The target is an Imm45 family immunity protein from Acinetobacter rudis.

Target sequence: MWQLLEECERDLVWSGTVLRIFIKHKTEFYYTDQIVDLMFFNNPFCDYGSIGLIMISGAKAGYVELMFPPEAYGLDTLYAIQKSWLVDNLHEHLHLDKANDKVFIKDNISVLPFI

Starting binder sequence: MEFYPEPDIRTEEGKEEAIEIIEFIFEELGRSHLAFNYLLRVSRNDPGYQESLLILYSRNGSNFSKEELVEWVRSR

A model of the two together, with the target as the first chain:
């Protein structure tokens, strides 16, 4: 099930988590009314502090959209991104319109850290 | 206004434009990650370029110099 990113109660978002973005405005990268699915992924060349978003739908599936900056990470982990950082910053980093381009997160993924 | 041009860095003209933008991001904004992610965006039509960028990312541990990114562009 999908819920709005800002309504999600998770503090941290782990690799393998999927976002769905409804694009309302055409940009050079997106068509009007396009749905974009992105997955949090670990850089396969390094596990260490190297999380980004990769496209998993459409003709550009498999292309990397961004890598997260150090300040996006949880304070005690190199393996997860702060949900609060995403709420505050993701639209800017993806060149989206926060008022119109809605971001959803898949809420039925049970991701537990393994220790 | 916040959008940077996305030149074709396979061309010498596109490389020069991308380098100017990287230098602006570093000198005016001081944010190496913005410059790196700009290059990922410019490279959206070339999976080999993106792979090269991910390898560069892994080597630097998120600590990019302006010179490293400029040289990466010039080497395309």
């Amino acid at each position: 099930m999908w819920q709005l990113l800002e309504e999600c109660e998770r503090d941290l978002v782990w690799s393998g988590t999927v976002l769905r973005i409804f694009i309302k405005h055409k940009t050079e990268f997106y068509y009007t009314d396009q749905i974009v699915d992105l997955m949090f992924f670990n850089n396969p060349f390094c596990d260490y502090g190297s999380i980004g978003l990769i496209m998993i739908s459409g003709a550009k599936a498999g292309y990397v959209e961004l890598m997260f900056p150090p300040e996006a990470y949880g304070l005690d982990t190199l393996y997860a991104i702060q949900k609060s950082w995403l709420v505050d910053n993701l639209h800017e980093h993806l060149h989206l319109d926060k008022a119109n381009d809605k971001v959803f997160i898949k809420d039925n993924i049970s991701v537990l850290p393994f220790i | 206004m916040e959008f940077y041009p996305e030149p074709d860095i396979r061309t010498e003209e596109g490389k020069e434009e991308a380098i100017e933008i990287i230098e602006f991001i570093f000198e005016e904004l001081g944010r190496s990650h913005l410059a790196f992610n700009y290059l990922l965006r410019v490279s959206r039509n070339d999976p080999g370029y993106q792979e090269s960028l991910l390898i560069l990312y892994s080597r630097n541990g998120s600590n990019f110099s302006k010179e490293e990114l400029v040289e990466w562009v010039r080497s395309r």

Wherever this document speaks of an effect on binding, it means a computed prediction; the structures are models too, and none of this has been measured.

## Round 1: position 6

Q: Glu6 sits in a loop near the start of the binder. What does aspartate in place of Glu6 do?

A: It is a poorer predicted binder, so the parent sequence stays as it is. In the parent, the binder's Glu6 rests against the target's Phe29, with its negative charge close to another, the target's Glu28. With aspartate the model no longer places the complex confidently, so the new contacts can't be read. A likely reason is that aspartate keeps the awkward charge on a shorter side chain, with less reach toward Phe29.

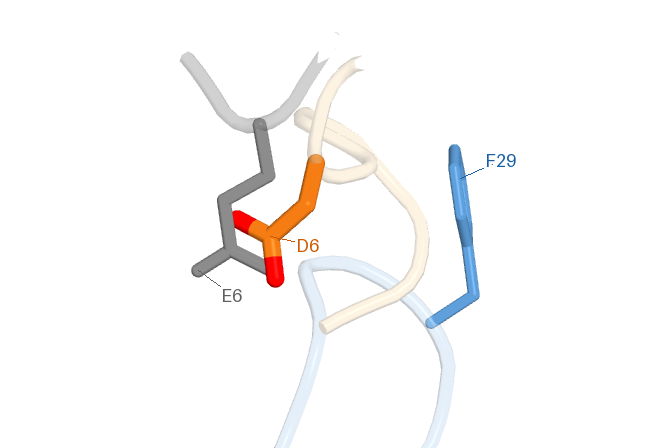
Aspartate in place of the binder's Glu6 (old side chain gray, new one orange), with the target's Phe29 in blue. Here and below, any dashes link polar atoms that lie close in one sampled model; the description keeps to bonds found in a majority of the models.

## Round 2: positions 2 and 51

Q: Glu2 lies in the binder's first loop and Glu51 in its third helix. How do isoleucine in place of Glu2 and arginine in place of Glu51 fare together?

A: Computed binding stays about level, and neither replacement is kept. Residue 2 only grazes the target's His95 before and after. Residue 51 touches the target's Phe45 either way, even though its charge has flipped. The likely reason is that Phe45 is uncharged and offers neither version a charge partner. A few new contacts, such as the binder's Leu34 against the target's His93, bring no predicted gain.

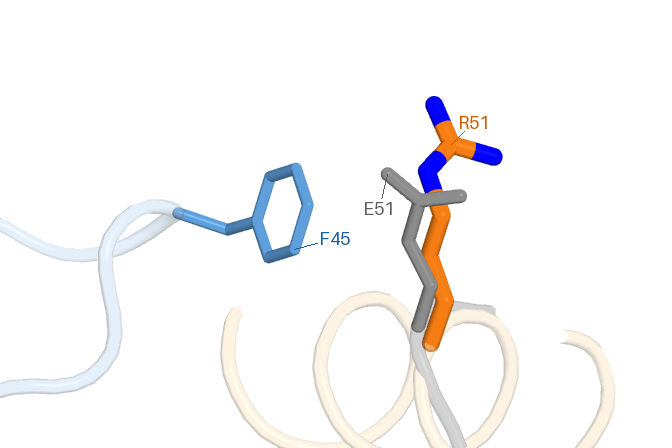
Arginine in place of the binder's Glu51, beside the target's Phe45.

## Round 3: position 44

Q: Arg44 is in the binder's second helix. What follows from serine in place of Arg44?

A: The change is predicted to strengthen binding, and serine joins the parent sequence. Arg44 lies against the target's Phe29 and forms a salt bridge with its Glu65. Ser44 gives up both, and instead hydrogen-bonds to the target's Lys60 and touches Tyr63. The lost salt bridge may cost little because the binder's Arg41 also pairs with Glu65, while a neutral residue avoids setting positive charge near Lys60.

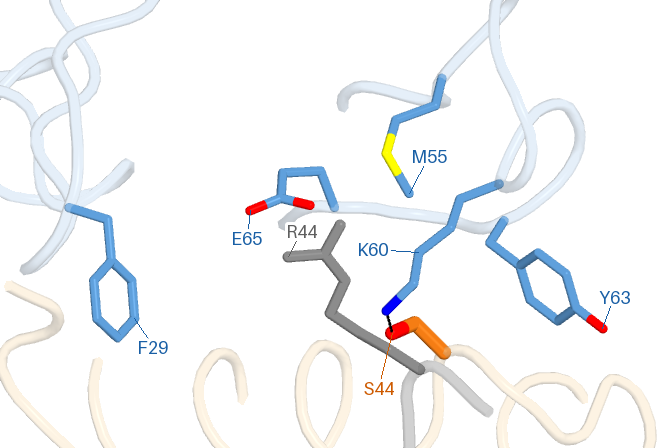
Serine in place of the binder's Arg44, with the target's Phe29, Met55, Lys60, Tyr63 and Glu65.

## Round 4: positions 4, 50 and 64

Q: Tyr4 and Phe64 are in binder loops, and Gln50 is in the third helix. What comes of phenylalanine in place of Tyr4, asparagine in place of Gln50 and proline in place of Phe64?

A: The trio ranks higher, and all three replacements enter the parent sequence. Phe4 has less contact with the target's His95 than Tyr4 had. Asn50 keeps the hydrogen bond to the backbone of the target's Val64 but leaves Tyr63. Residue 64 has no steady target contact in either version. Elsewhere, the binder's Glu6 gains a hydrogen bond to His95 and its Phe3 reaches Leu96. These shifts may help, but the round can't say which replacement earns the gain.

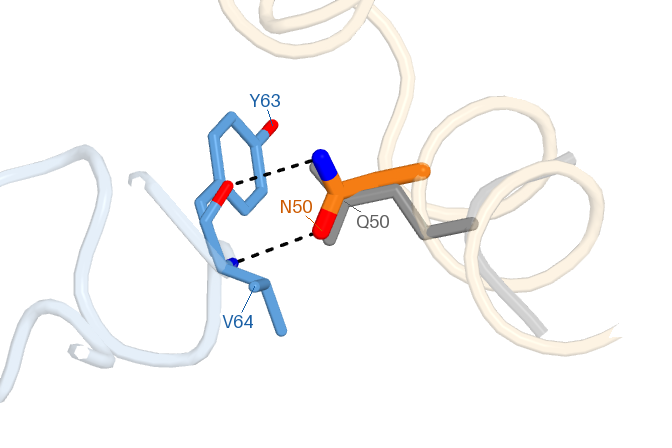
Asparagine in place of the binder's Gln50, near the target's Tyr63 and Val64.

## Round 5: position 50

Q: Asn50 is now the third-helix residue at this site. What does leucine in place of Asn50 do?

A: Computed binding goes down by a large margin, and Asn50 stays. Asn50 touches the target's Val64 and hydrogen-bonds to its backbone. With leucine, the model finds no pose it trusts. The simplest inference is that leucine, similar in size but nonpolar, cannot supply that side-chain hydrogen bond.

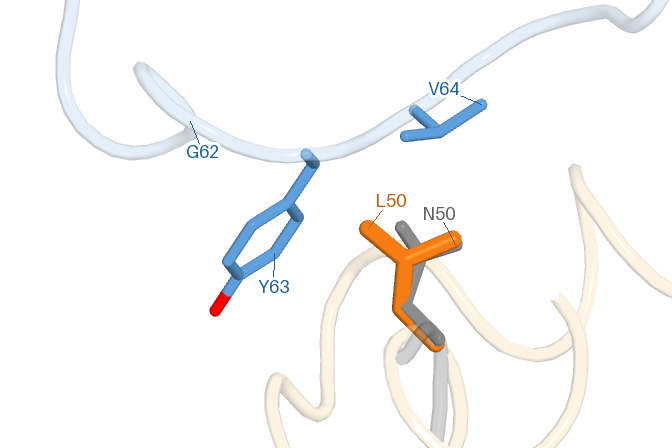
Leucine in place of the binder's Asn50, laid onto the earlier design's pose, with the target's Gly62, Tyr63 and Val64.

## Round 6: positions 51 and 58

Q: Both residues are in the binder's third helix. How do valine in place of Glu51 and leucine in place of Ser58 compare with the parent sequence?

A: The pair ranks about the same, so neither is adopted. Glu51's contact with the target's Phe45 disappears with valine. Leu58 still touches Phe45 but loses the hydrogen bond that Ser58 makes to the target's Asn43. The binder's Leu54 and Ile55 also leave Phe45, while its Leu40 picks up Val64. Perhaps the new nonpolar contacts offset the lost ones.

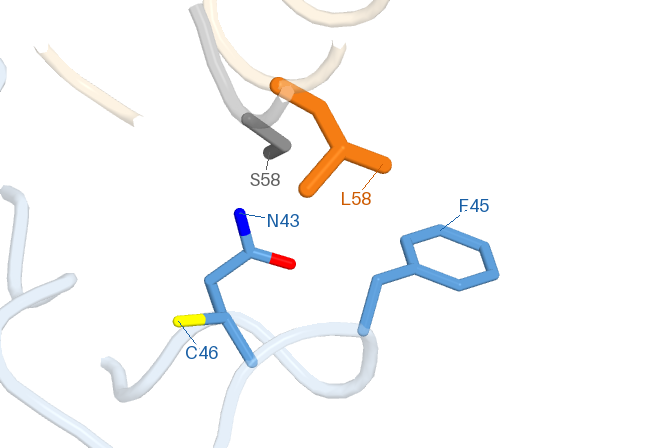
Leucine in place of the binder's Ser58, with the target's Asn43, Phe45 and Cys46.

## Round 7: positions 51, 57 and 58

Q: Three third-helix residues change at once: arginine in place of Glu51, serine in place of Tyr57 and methionine in place of Ser58. What is the result?

A: A large predicted loss, and the parent sequence is unchanged. In the parent, Tyr57 lies against the target's Met67 and hydrogen-bonds to the backbone of Phe68, while Ser58 bonds to Asn43 and both Glu51 and Ser58 touch Phe45. The new complex has no reliable pose. Arginine at 51 looks neutral in an earlier pairing, so suspicion falls on losing the large aromatic Tyr57, though no round tests that alone.

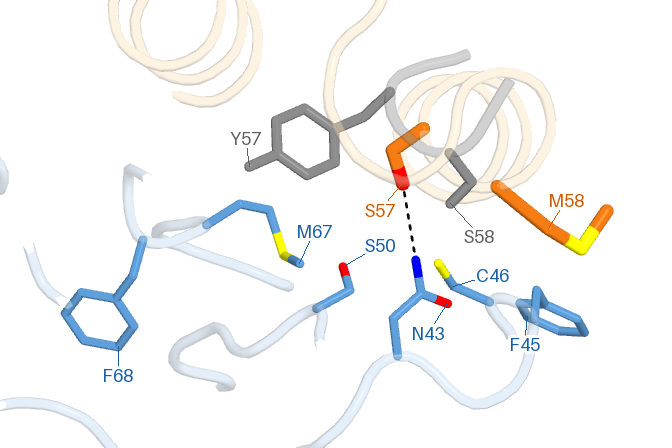
Serine in place of the binder's Tyr57 and methionine in place of its Ser58, with the target's Asn43, Phe45, Cys46, Ser50, Met67 and Phe68.

## Round 8: positions 3 and 55

Q: Phe3 is in the binder's first loop and Ile55 in its third helix. What do lysine in place of Phe3 and arginine in place of Ile55 do together?

A: This version is a far poorer predicted binder, and both replacements are dropped. Phe3 touches the target's His25, His95, Leu96 and Asp97; Lys3 holds no steady contact with any of them. Arg55 still touches Phe45, as Ile55 does. The binder's Arg31 also loses its salt bridge with the target's Glu92. Swapping a greasy side chain for a charged one probably hurts at position 3, but the two effects aren't separated.

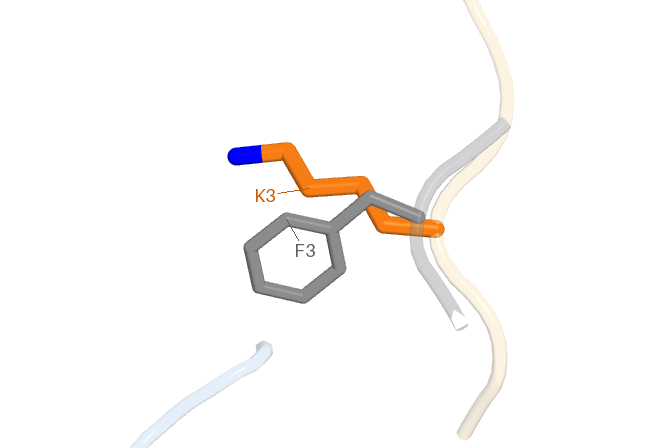
Lysine in place of the binder's Phe3, with the old binder laid onto the new pose; no target residue is close enough to be drawn.

## Round 9: position 37

Q: Asn37 is in the middle of the binder's second helix. What does threonine in place of Asn37 do?

A: It is predicted to weaken binding greatly, so Asn37 remains. Asn37 rests on the target's Leu66 and hydrogen-bonds both to the backbone of Met67 and to His93. With threonine there is no confident model to compare. Threonine is polar too, but it is smaller and lacks asparagine's amide, so it probably can't replace both bonds.

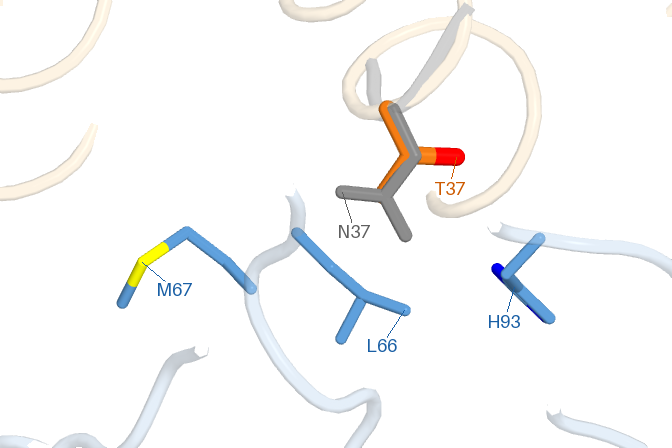
Threonine in place of the binder's Asn37, laid onto the earlier design's pose, with the target's Leu66, Met67 and His93.

## Round 10: positions 60 and 62

Q: Asn60 ends the binder's third helix and Ser62 lies in the loop after it. What do leucine in place of Asn60 and glycine in place of Ser62 bring?

A: Computed binding goes up, and both replacements pass into the parent sequence. The contacts don't explain it well. Residue 60 has no steady target contact in either version, and Gly62 loses the hydrogen bond that Ser62 makes to the target's Ser50. Farther away, the binder's Phe3 gains Thr27 and its Glu6 settles against His95. The benefit may arise within the binder itself, and it can't be assigned to either replacement.

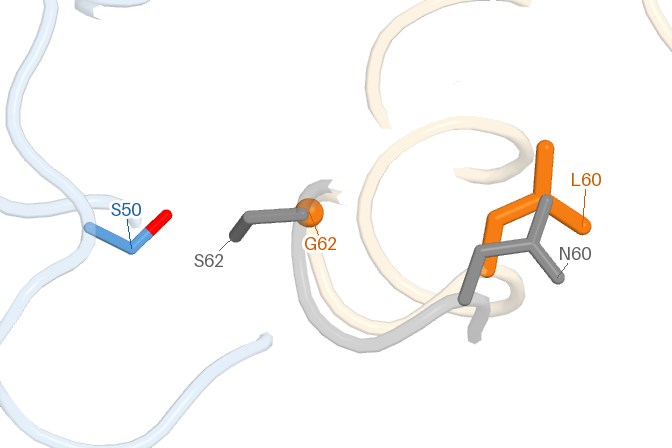
Leucine in place of the binder's Asn60 and glycine in place of its Ser62, near the target's Ser50.

## Round 11: positions 41 and 54

Q: Arg41 is in the binder's second helix and Leu54 in its third. How does tryptophan in place of both Arg41 and Leu54 perform?

A: It ranks far lower, and the parent sequence keeps Arg41 and Leu54. Arg41 forms a salt bridge with the target's Glu65 and hydrogen bonds to Tyr30 and the backbone of Leu94. Trp41 keeps only contacts with Tyr30 and His95. Trp54 touches more target residues than Leu54 but leaves Phe45, as do the binder's Ile55 and Ser58. Losing the positive charge opposite Glu65 is a plausible cause, though the larger residue at 54 may share the blame.

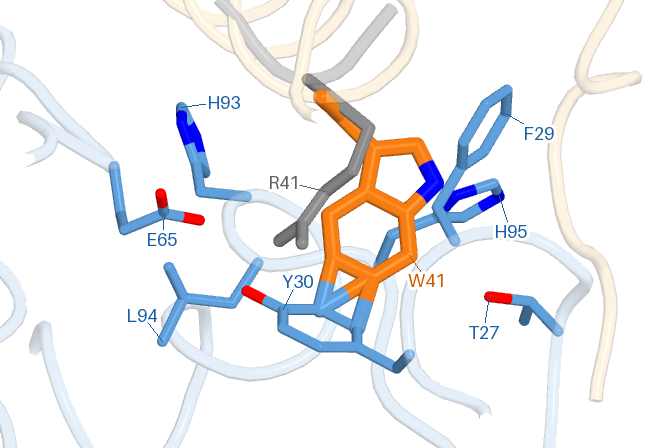
Tryptophan in place of the binder's Arg41, with the target's Thr27, Phe29, Tyr30, Glu65, His93, Leu94 and His95.

## Round 12: positions 3 and 47

Q: Phe3 is in the first loop and Pro47 begins the binder's third helix. What do leucine in place of Phe3 and valine in place of Pro47 do?

A: There is no real shift in predicted rank, and the parent sequence stands. Leu3 keeps only the contact with the target's His95 out of Phe3's five. Val47 stays against Tyr63 and adds a hydrogen bond from its own backbone. Leucine is smaller than phenylalanine but still nonpolar, which may be why position 3 tolerates it here.

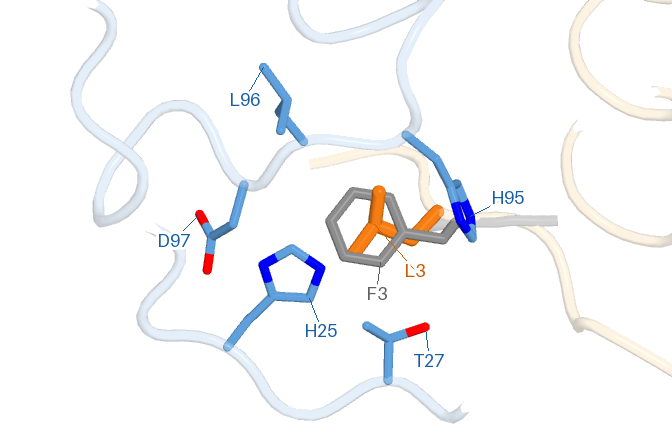
Leucine in place of the binder's Phe3, with the target's His25, Thr27, His95, Leu96 and Asp97.

## Round 13: position 6 again

Q: Glu6 is tested once more. What does serine in place of Glu6 do?

A: Predicted binding is about unchanged, and Glu6 is retained. Glu6 now contacts and hydrogen-bonds to the target's His95, still with its charge near Glu28. Ser6 loses His95, but touches Glu28 and Phe29 and makes a backbone hydrogen bond to Glu28. Removing the clash of like charges may balance what is lost at His95.

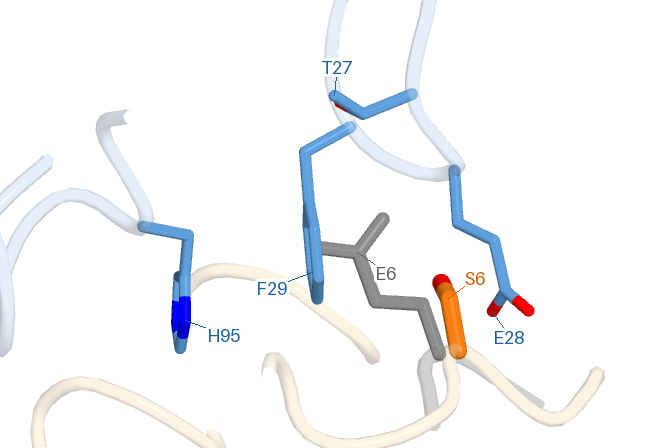
Serine in place of the binder's Glu6, with the target's Thr27, Glu28, Phe29 and His95.

## Round 14: positions 33 and 44

Q: Both residues are in the binder's second helix. What do glycine in place of His33 and arginine in place of Ser44 do?

A: Together they make a poorer predicted binder, and neither is kept. His33 lies against the target's Phe68 and Pro69, and glycine, with no side chain, leaves little of that. Arg44 touches Phe29 but lacks Ser44's hydrogen bond to Lys60. Lost contact at 33 and positive charge near Lys60 could both contribute; the round doesn't divide them.

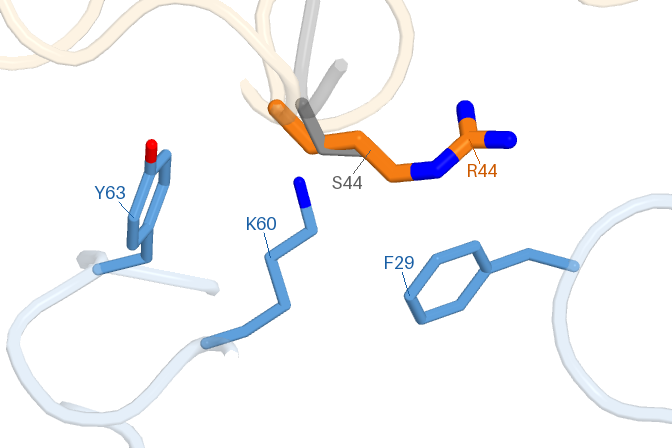
Arginine in place of the binder's Ser44, with the target's Phe29, Lys60 and Tyr63.

## Round 15: positions 31 and 34

Q: Arg31 is in the loop before the binder's second helix, and Leu34 is within that helix. What do phenylalanine in place of Arg31 and isoleucine in place of Leu34 do?

A: Computed binding falls sharply, and the parent sequence holds. Arg31 forms a salt bridge with the target's Glu92, and Leu34 lies against Glu92 and His93. The altered complex can't be placed with confidence. Phenylalanine has no charge to pair with Glu92, which makes it the likelier culprit, since isoleucine is a much milder change; still, they are tested only together.

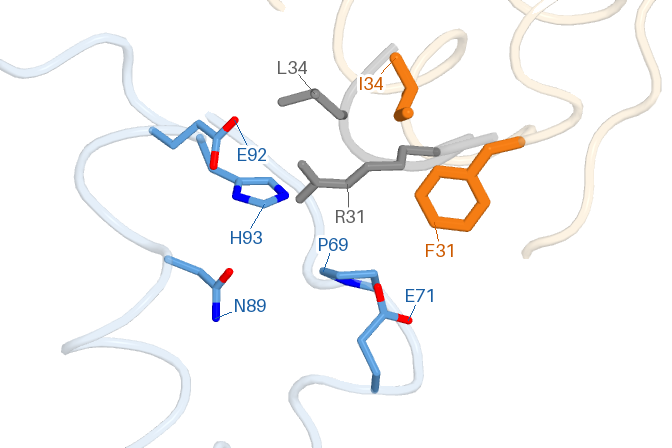
Phenylalanine in place of the binder's Arg31 and isoleucine in place of its Leu34, with the target's Pro69, Glu71, Asn89, Glu92 and His93.

## Round 16: positions 4, 44 and 50

Q: Phe4 is in the first loop, Ser44 in the second helix and Asn50 in the third. What do tyrosine in place of Phe4, arginine in place of Ser44 and arginine in place of Asn50 do?

A: The combination is predicted to weaken binding by a wide margin, and none of it is carried forward. Yet some contacts look richer: Tyr4 rests on the target's His95, and Arg50 keeps the hydrogen bond to the backbone of Val64 while adding a salt bridge with Glu65. Against that, Arg44 loses the bond to Lys60, and the binder's Phe3, Glu6 and Pro47 each lose a contact. Added positive charge near Lys60 may outweigh the new salt bridge.

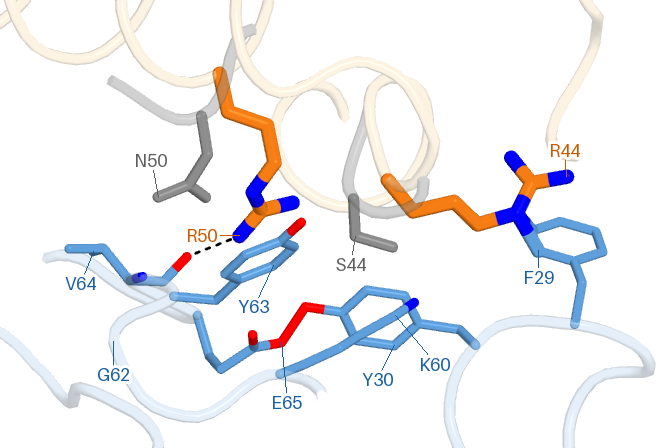
Arginine in place of the binder's Ser44 and Asn50, with the target's Phe29, Tyr30, Lys60, Gly62, Tyr63, Val64 and Glu65.

## Round 17: positions 37 and 45

Q: Asn37 is in the second helix and Asn45 in the loop after it. What do tryptophan in place of Asn37 and glutamate in place of Asn45 do?

A: This ranks far lower, and the parent sequence remains. Asn37 again supplies hydrogen bonds to the target's His93 and the backbone of Met67, while Asn45 has only a glancing contact with Lys60. No trustworthy pose emerges for the pair. Tryptophan is far bulkier and, like threonine, lacks the amide, so position 37 is the probable weak point.

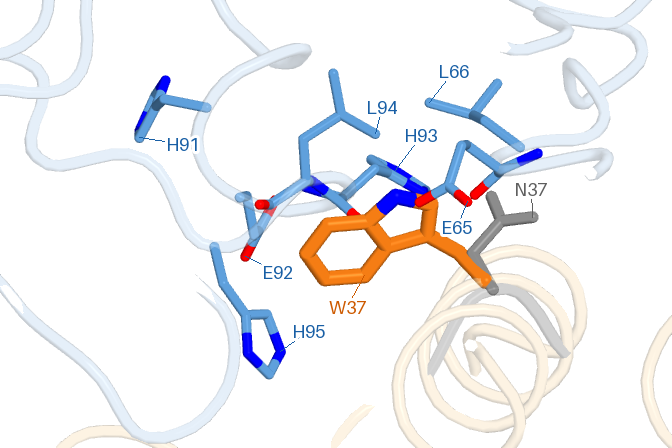
Tryptophan in place of the binder's Asn37, laid onto the earlier design's pose, with the target's Glu65, Leu66, His91, Glu92, His93, Leu94 and His95.

## The highest-ranked sequence

Q: Which design ranks highest overall?

A: It is the parent sequence left by the round at positions 60 and 62, carrying Phe4, Ser44, Asn50, Leu60, Gly62 and Pro64. It is a far better predicted binder than the starting design.

Final binder sequence: MEFFPEPDIRTEEGKEEAIEIIEFIFEELGRSHLAFNYLLRVSSNDPGYNESLLILYSRLGGNPSKEELVEWVRSR

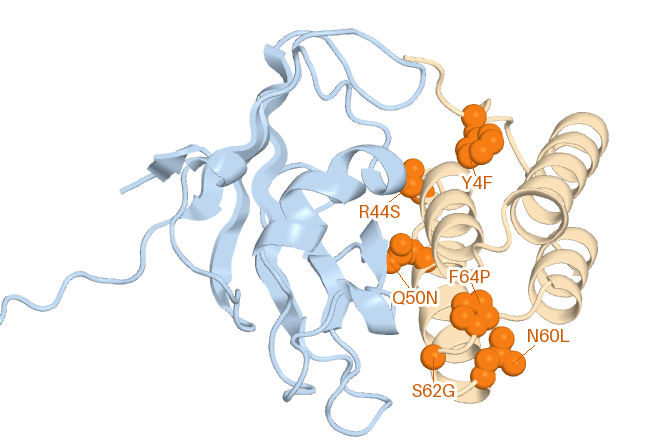
The whole final complex, target pale blue and binder pale orange, with the side chains that differ from the starting design as orange spheres.

## What this target wants

Q: What do the predictions favor in a binder for this target?

A: They favor asparagine at 37, where both alternatives rank far lower, and a small polar residue at 44, beside the target's Lys60. At 50 they favor asparagine, which bonds to the backbone of Val64; leucine alone fails there in the model, and arginine fares badly in company. Arg41 and Arg31 appear valuable opposite Glu65 and Glu92, and Tyr57 against Met67 and Phe68, though each is tested only alongside other changes.

Position 3 seems to want a nonpolar side chain near His95: leucine passes, while lysine appears in a failed pair. Positions 51 and 58 look forgiving beside Phe45, at least for some replacements. At 6, glutamate and serine rank alike, but aspartate ranks lower. What the predictions advise against is extra positive charge near Lys60, loss of the polar groups that meet the strand around Met67, and trust in contact counts alone, since richer contacts sometimes accompany a lower rank.